The target is a bacterial DUF4062 domain-containing protein, possibly just one domain of it.

Target sequence: MARPRIFISSTYYDLKYIRSDLDRFVKDQGYESVLNEYGNIPYGNTERLEEYCYKEIDLCDILVAVIGGRFGSEGRDGKYSVSNLELKTAIDKGKQVYIFIDKTVYSEYRTYSVNKDNKKMNYAAVDDSRIYKFIEEVHALPMNNQIQSFESVTDITKYLKEQWAGLFQ

Starting minibinder sequence: SLKGKSDEELDAMARREAERQVRLRRAQYERFRAANGGSGSESTTFTPEKERNTYRSYYNTFFWNARQARDR

A model of the two together, with the target as the first chain:
Amino acid sequence: MARPRIFISSTYYDLKYIRSDLDRFVKDQGYESVLNEYGNIPYGNTERLEEYCYKEIDLCDILVAVIGGRFGSEGRDGKYSVSNLELKTAIDKGKQVYIFIDKTVYSEYRTYSVNKDNKKMNYAAVDDSRIYKFIEEVHALPMNNQIQSFESVTDITKYLKEQWAGLFQ
Amino acid sequence: SLKGKSDEELDAMARREAERQVRLRRAQYERFRAANGGSGSESTTFTPEKERNTYRSYYNTFFWNARQARDR
């Protein structure tokens, strides 16, 4: 089968409508979309969650990561969320990756960057500062030029449409 | 224009594009490691798996999109 498979990676409940709109957009482009829904993964089994996500990412051509203000479900070691591991896995496997960060979260990330030494710093845009630690890690990777901010799903779909059209020159 | 091109021609175009993307990504990783002292982790190394998946991903995406555009 040659139809491209696009993995949509985000936390579920806070980004539910963005996920739905992206699913529709991907299908409208003639691609197959893949969403990992938390309700389909056995509760309390972190290794099974990671295994399911890892297998699904192996089958995709492109991962679209949407990062909002919620950390989400923890992965195996408590350092990374499931969404973090999905993105990290896609990068490690050499998939095409597009990363979109909520504009308010990304703006506060800049404050985090200059205030890392202040251990009492409270952040309003996220529920867990590990989100900022992960964004910092992504910026430190060879593939850090695929990061965009967004305000609405339209910012995401416009960018993806332009990028995917540009693959033809 | 893609109009009138055979599937074999589109396949050849997709292979060239995928090869180009592999070269670009390898160069990206090589520059990163040169700038950062060569310390290896899976995330900063352009492994054989990354190479195969980069090729496959860009080939599949390009070929599919080219056929869709030709047939539109």
């Amino acid at each position: 089968m040659a139809r491209p498979r696009i993995f949509i990676s985000s936390t579920y409940y806070d980004l539910k409508y963005i996920r739905s709109d992206l699913d529709r957009f991907v299908k409208d482009q003639g691609y197959e979309s893949v969403l990992n829904e938390y309700g389909n993964i056995p509760y309390g089994n972190t290794e099974r969650l990671e295994e399911y996500c890892y297998k699904e990412i192996d089958l995709c051509d492109i991962l679209v990561a949407v990062i909002g203000g919620r950390f989400g479900s923890e992965g195996r070691d408590g350092k990374y969320s499931v969404s973090n591991l999905e993105l990290k896995t896609a990068i490690d496997k050499g998939k095409q990756v597009y990363i979109f960060i909520d504009k308010t979260v990304y703006s506060e990330y800049r404050t985090y960057s200059v205030n890392k030494d202040n251990k009492k710093m409270n952040y309003a845009a996220v529920d867990d500062s590990r989100i900022y630690k992960f964004i910092e890690e992504v910026h430190a990777l060879p593939m850090n030029n695929q990061i965009q901010s967004f305000e609405s799903v339209t910012d995401i779909t416009k960018y993806l449409k332009e990028q995917w059209a540009g693959l033809f020159q | 224009s893609l109009k009138g091109k055979s599937d074999e021609e589109l396949d050849a175009m997709a292979r060239r594009e995928a090869e180009r993307q592999v070269r670009l990504r390898r160069a990206q990783y090589e520059r990163f490691r040169a700038a950062n002292g060569g310390s290896g982790s899976e995330s900063t190394t352009f492994t054989p798996e990354k190479e195969r998946n980069t090729y496959r991903s860009y080939y599949n995406t390009f070929f599919w999109n080219a056929r869709q555009a030709r047939d539109r």

The target's site includes a polar stretch around D61 and D92 to Q96, a loop at L141 to M143, and a largely hydrophobic surface involving P4, Y31, W164, L167 and F168. The binder's first helix meets the loop, while its second runs across the polar and hydrophobic regions.

All structures and binding effects here are a computational model's presumably reasonable guesses, not measurements. Each variant edits the parent sequence, meaning the best binder so far.

## Variant 1

What follows from E to Y at position 42, N to Q at 53, R to H at 56 and F to E at 62?

Prediction: Binding is predicted to be severely impaired, and the parent sequence stays. No reliable pose emerges. Binder F62 originally rests against target L167 and F168, where a charge may be unwelcome, but no edit is tested alone.

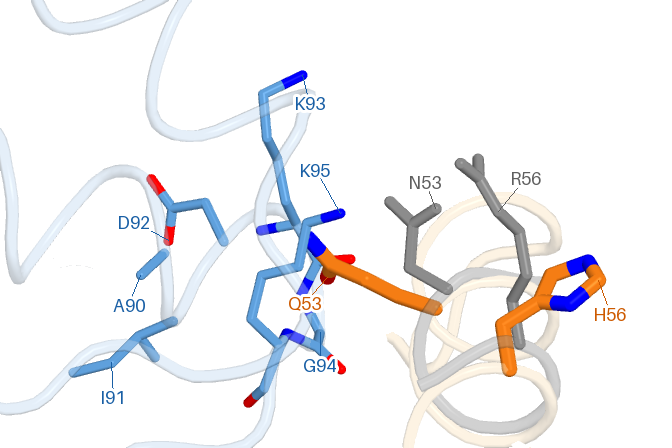
Binder edits N to Q at position 53 and R to H at 56 are overlaid on the earlier pose near target D92 to K95, with old side chains gray, new ones orange and target residues blue. In every panel, a dashed line is a polar contact in that particular model; some don't hold up in repeat predictions, and the text doesn't count them.

## Variant 2

How does the binder fare with F to Y at position 32, S to R at 43, N to F at 53 and T to I at 61?

Prediction: The modelled interface deteriorates sharply, so the edits are dropped. Binder F53 and I61 cannot keep the side-chain hydrogen bonds to target K93 and Q96. Binder R43 pairs with target D92 but approaches the like-charged K88, which may add to the cost.

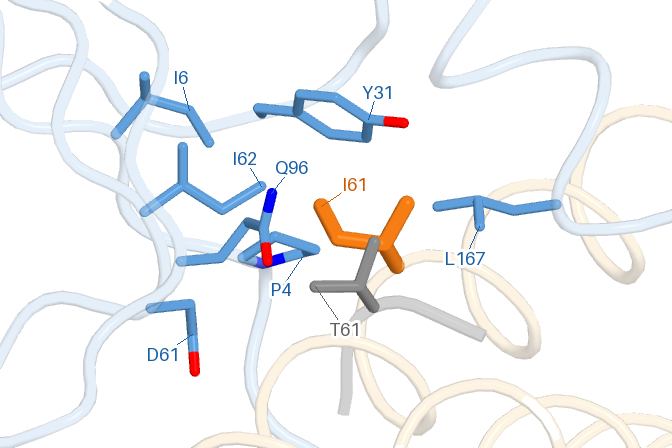
T to I at binder position 61 is shown near target P4, I62 and Q96.

## Variant 3

What do N to R at position 60 and F to L at 63 do?

Prediction: They are predicted to improve binding, and both enter the parent sequence. Binder N60 hydrogen-bonds to target D61 and the A2 backbone, whereas R60 forms a salt bridge with D61 and bonds to the R3 backbone. Binder L63 adds contact with target M1. Either charge pairing or packing could contribute.

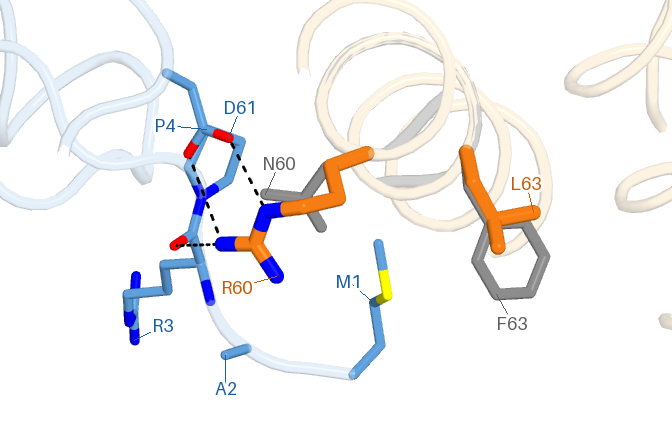
N to R at binder position 60 and F to L at 63 appear with target M1, R3 and D61.

## Variant 4

What about Y to W at position 29, F to V at 32, R to F at 60 and L to W at 63?

Prediction: This variant is expected to be a much weaker binder and is discarded. Binder F60 loses the salt bridge to target D61, and the smaller V32 no longer reaches target L141. Both losses plausibly matter.

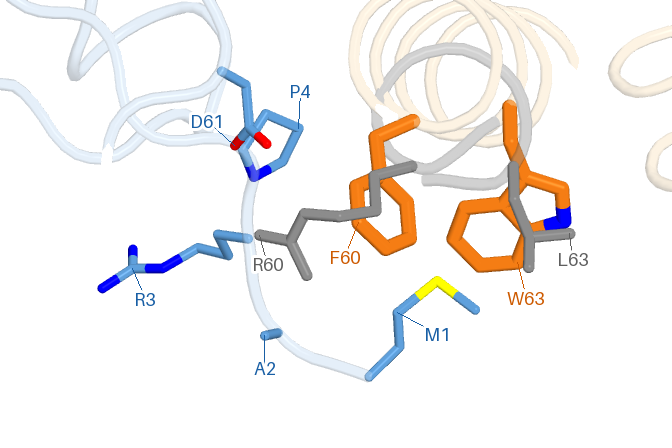
R to F at binder position 60 and L to W at 63 appear with target M1 and D61.

## Variant 5

How do Y to H at position 58 and N to E at 65 affect binding?

Prediction: Predicted binding is essentially unchanged, and the parent sequence stays. Binder H58 still touches target Q96, while E65 keeps the hydrogen bond to target Y31 and shifts some packing toward W164. The new side chains seem to do similar jobs.

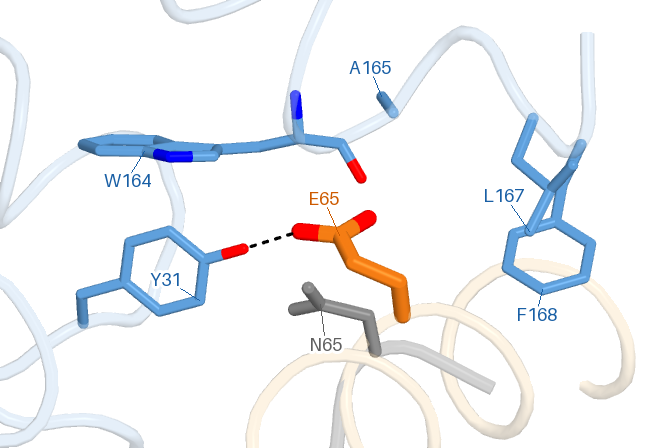
N to E at binder position 65 is shown near target Y31, W164 and F168.

## Variant 6

What happens with R to Y at position 25 and N to Y at 53?

Prediction: The pair is predicted to destabilize the complex and is not kept. Hydrogen bonds to the target backbone at K93, G94 and K95 disappear. Binder Y53 bonds to target D58 instead, apparently without compensating.

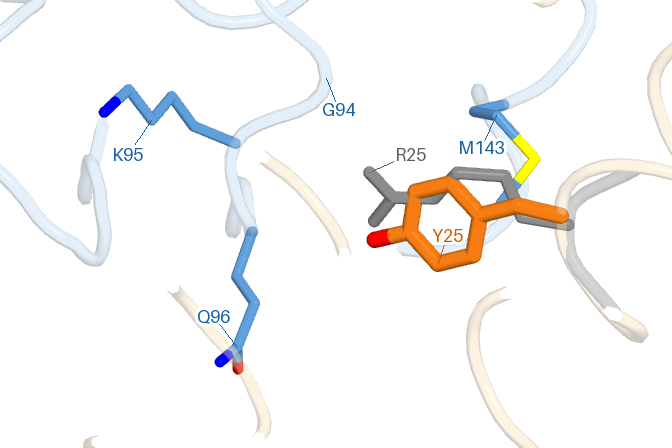
R to Y at binder position 25 is shown near target G94, K95 and M143.

## Variant 7

What results from E to D at position 17, Q to I at 28, E to R at 49 and W to R at 64?

Prediction: A far weaker binder is expected, so the parent sequence stands. The variant cannot be placed with confidence. Binder W64 covers target M1 to P4 and Y31 in the parent, and a charged replacement may suit that surface poorly.

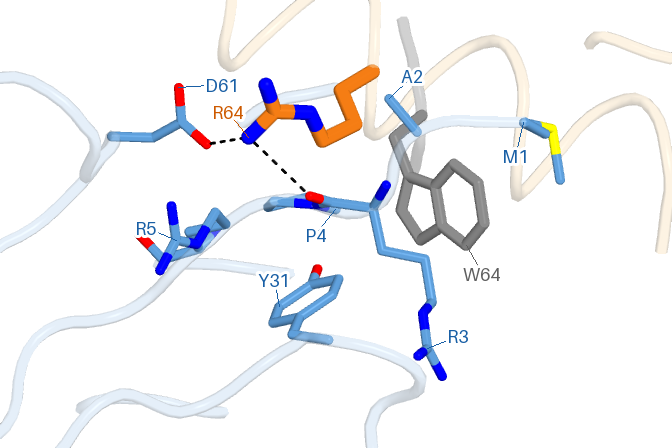
W to R at binder position 64 is shown with target M1 to P4 and Y31.

## Variant 8

How about Q to Y at position 28, Y to L at 29, T to V at 44 and W to D at 64?

Prediction: These edits are predicted to impair binding greatly and are dropped. The pose is uncertain, so the new contacts are unknown. Aspartate offers little of tryptophan's packing surface, and the other edits may disturb the hold on target P142 and M143.

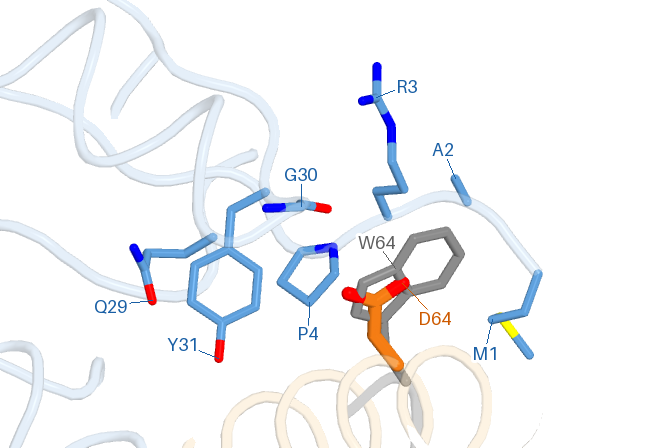
W to D at binder position 64 is shown with target P4, G30 and Y31.

## Variant 9

What comes of Y to V at position 29, K to L at 50, F to V at 62 and L to F at 63?

Prediction: The modelled interface deteriorates markedly, and nothing carries forward. Binder V29 only grazes target P142 and M143, suggesting it is too short to replace tyrosine. Binder L50 trades target D92 for M143, while the other edited positions keep their contacts.

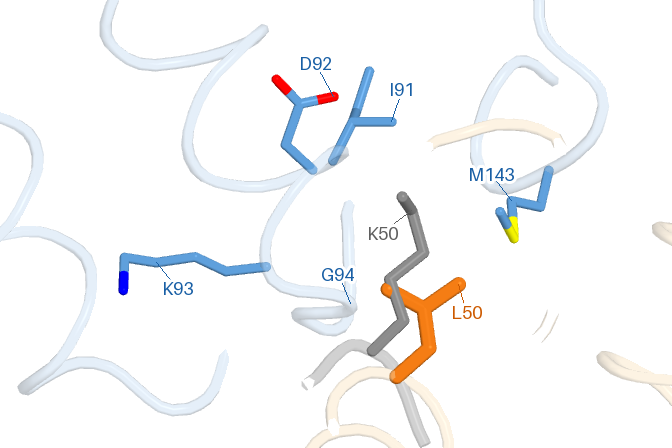
K to L at binder position 50 is shown near target D92, G94 and M143.

## Variant 10

Do F to M at position 32 and K to R at 50 change anything?

Prediction: The variant is expected to be a weaker binder and is set aside. Both positions keep their partners, with binder M32 adding target A140 and R50 bonding to the target D92 backbone. The contacts do not explain the decline.

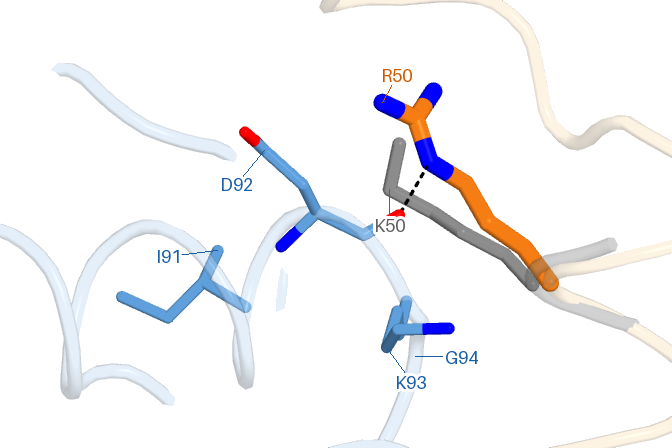
K to R at binder position 50 is shown near target D92 and G94.

## Variant 11

What follows from R to S at position 25, Q to I at 28, K to N at 50 and N to Y at 65?

Prediction: Strong destabilization is predicted, and the parent sequence remains. Binder S25 loses hydrogen bonds to the target G94 and K95 backbone, and Y65 loses the bond to target Y31. Binder N50 bonds to target D92 but gives up lysine's packing. No single loss can be blamed.

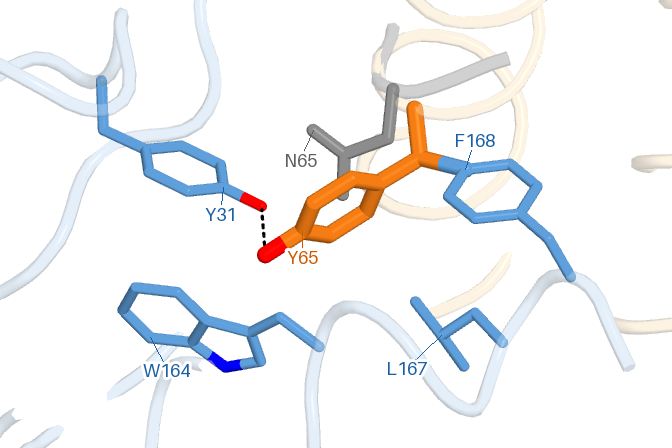
N to Y at binder position 65 is shown near target Y31, W164 and F168.

## Variant 12

What do R to F at position 25, Q to L at 28, E to L at 49 and K to R at 50 do?

Prediction: They are predicted to impair binding severely and are discarded. The binder shifts, bringing its F25 and R50 from around target G94 over to F168. Binder L49 cannot form the salt bridge to target K93. Removing several polar contacts together may let the pose slip.

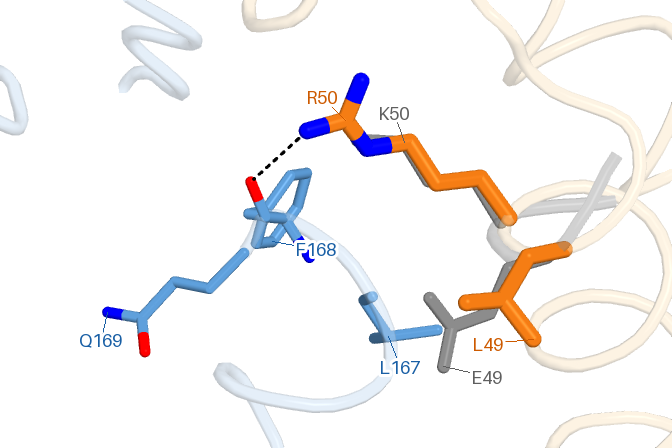
K to R at binder position 50 and E to L at 49 appear with target L167 to Q169, the old binder overlaid on the new pose.

## Variant 13

How does the complex respond to R to M at position 25, S to Y at 43, T to R at 61 and W to Y at 64?

Prediction: The modelled interface deteriorates greatly, so the edits are dropped. Binder Y64 covers much the same surface as tryptophan, and R61 adds target W164 and L167. However, binder S57 loses its hydrogen bonds to target Q96. A bulky charge among hydrophobic residues may disturb the nearby fit.

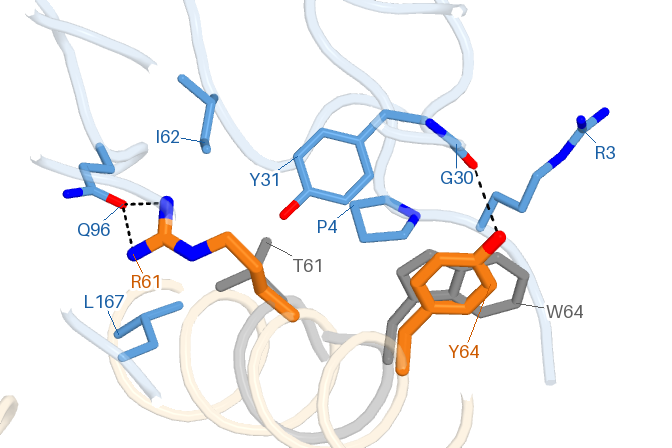
W to Y at binder position 64 and T to R at 61 appear with target P4, Y31, I62 and Q96.

## Variant 14

What about Q to R at position 28, R to N at 60, L to F at 63 and N to A at 65?

Prediction: Binding is expected to stay about level, and the parent sequence is retained. The salt bridge to target D61 reverts to a hydrogen bond, and binder A65 loses target Y31. New contacts from binder R28 to target P142 and N145 may offset this.

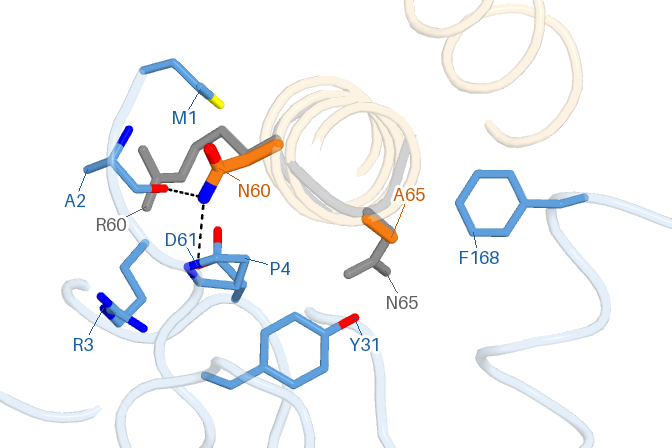
R to N at binder position 60 and N to A at 65 appear with target Y31, D61 and F168.

## Variant 15

What happens with R to F at position 25, Y to F at 29, E to M at 49 and K to E at 50?

Prediction: The edits are predicted to destabilize the complex greatly and are not kept. No trustworthy pose is found. Binder M49 cannot pair with the charge on target K93, and E50 might be repelled by target D92.

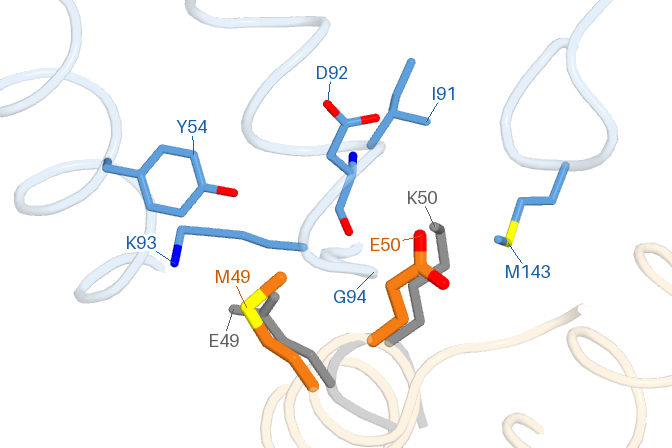
K to E at binder position 50 and E to M at 49 appear with target D92, K93 and G94.

## Variant 16

What results from R to Q at position 25, W to F at 64, N to L at 65 and A to L at 69?

Prediction: This variant is expected to be a stronger binder and becomes the parent sequence. Binder F64 keeps target R3, P4 and Y31. Binder L65 exchanges target Y31 for W164 while keeping F168, which binder L69 now also touches. Added hydrophobic packing plausibly outweighs the lost hydrogen bonds to target Y31, G94 and K95, though no edit is isolated.

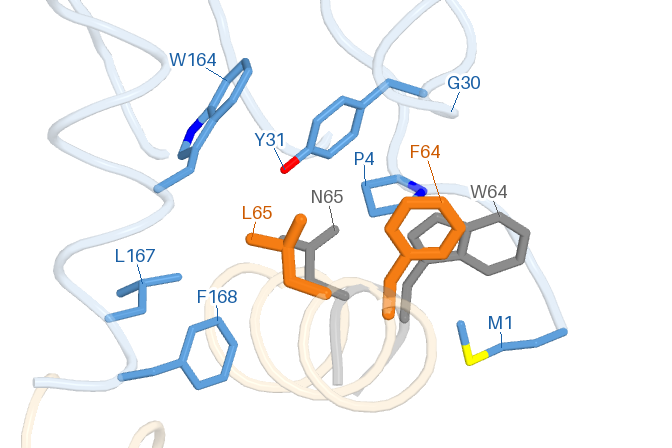
W to F at binder position 64 and N to L at 65 appear with target Y31, W164 and F168.

## Variant 17

How do T to S at position 44, L to F at 63, F to W at 64 and L to A at 65 fare?

Prediction: They are predicted to impair binding and are dropped. Binder S44 still touches target P142, and F63 and W64 add target M1 and A2, respectively. Binder A65 falls short of target W164, suggesting that leucine supplies useful packing that alanine and the earlier asparagine lack.

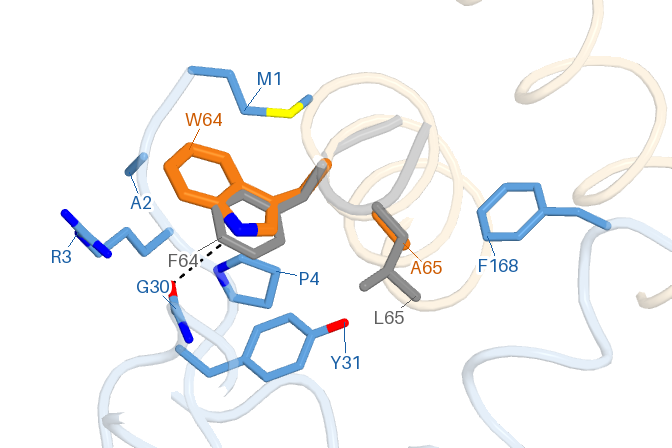
F to W at binder position 64 and L to A at 65 appear with target P4, Y31 and F168.

## Variant 18

What comes of Q to R at position 25, Q to R at 28, T to L at 61 and L to F at 63?

Prediction: The modelled interface is about as good as before, and the parent sequence stays. Binder L61 trades the hydrogen bond to target Q96 for packing against Y31, I62, W164 and L167. Binder R25 regains a bond to target G94, while binder T54 loses its backbone bond there. Gains and losses appear to balance.

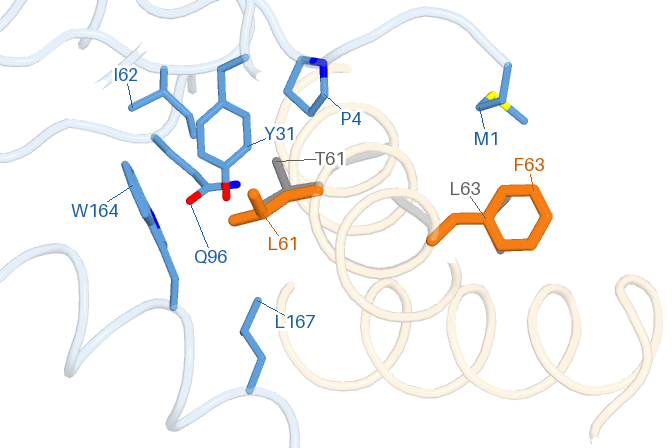
T to L at binder position 61 and L to F at 63 appear with target M1, I62, Q96 and W164.

## What the target wants

Variant 16, which also carries the edits of variant 3, is the best design and is predicted to bind better than the start.

Final sequence: SLKGKSDEELDAMARREAERQVRLQRAQYERFRAANGGSGSESTTFTPEKERNTYRSYYRTFLFLARQLRDR

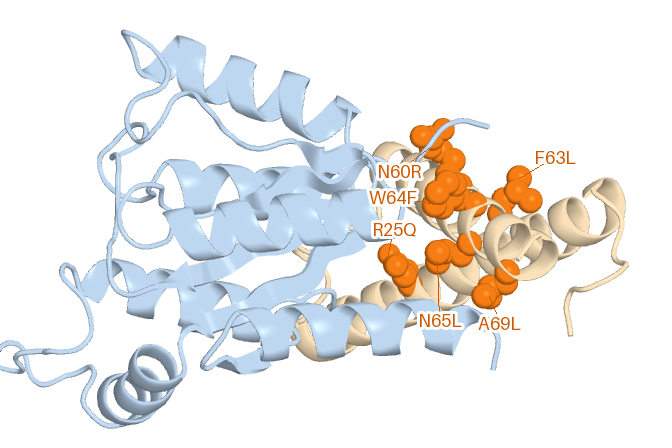
The final complex shows the target in pale blue and the binder in pale orange, with side chains that differ from the start as orange spheres.

Because edits always come in groups, these preferences are inferences. The predictions favor hydrophobic binder residues late in the second helix: F64 against target P4 and Y31, and F62, L65 and L69 on the patch formed by target W164, L167 and F168. They also favor keeping the binder's aromatic Y29 and F32 against target L141 to M143.

Between these patches, the predictions favor complementary charges and compact hydrogen-bonding side chains. Binder E49 pairs with target K93, K50 lies against target D92, and R60 pairs with target D61, although asparagine at 60 can be tolerated. Binder N53, T54 and S57 bond to the target backbone. Binder position 25 accepts glutamine or arginine, and 61 accepts threonine or leucine.

The predictions disfavor variants with charges at binder positions 61, 62 or 64, smaller aliphatic residues at 29 or 32, aromatic rings at 53, or replacements for E49 and K50.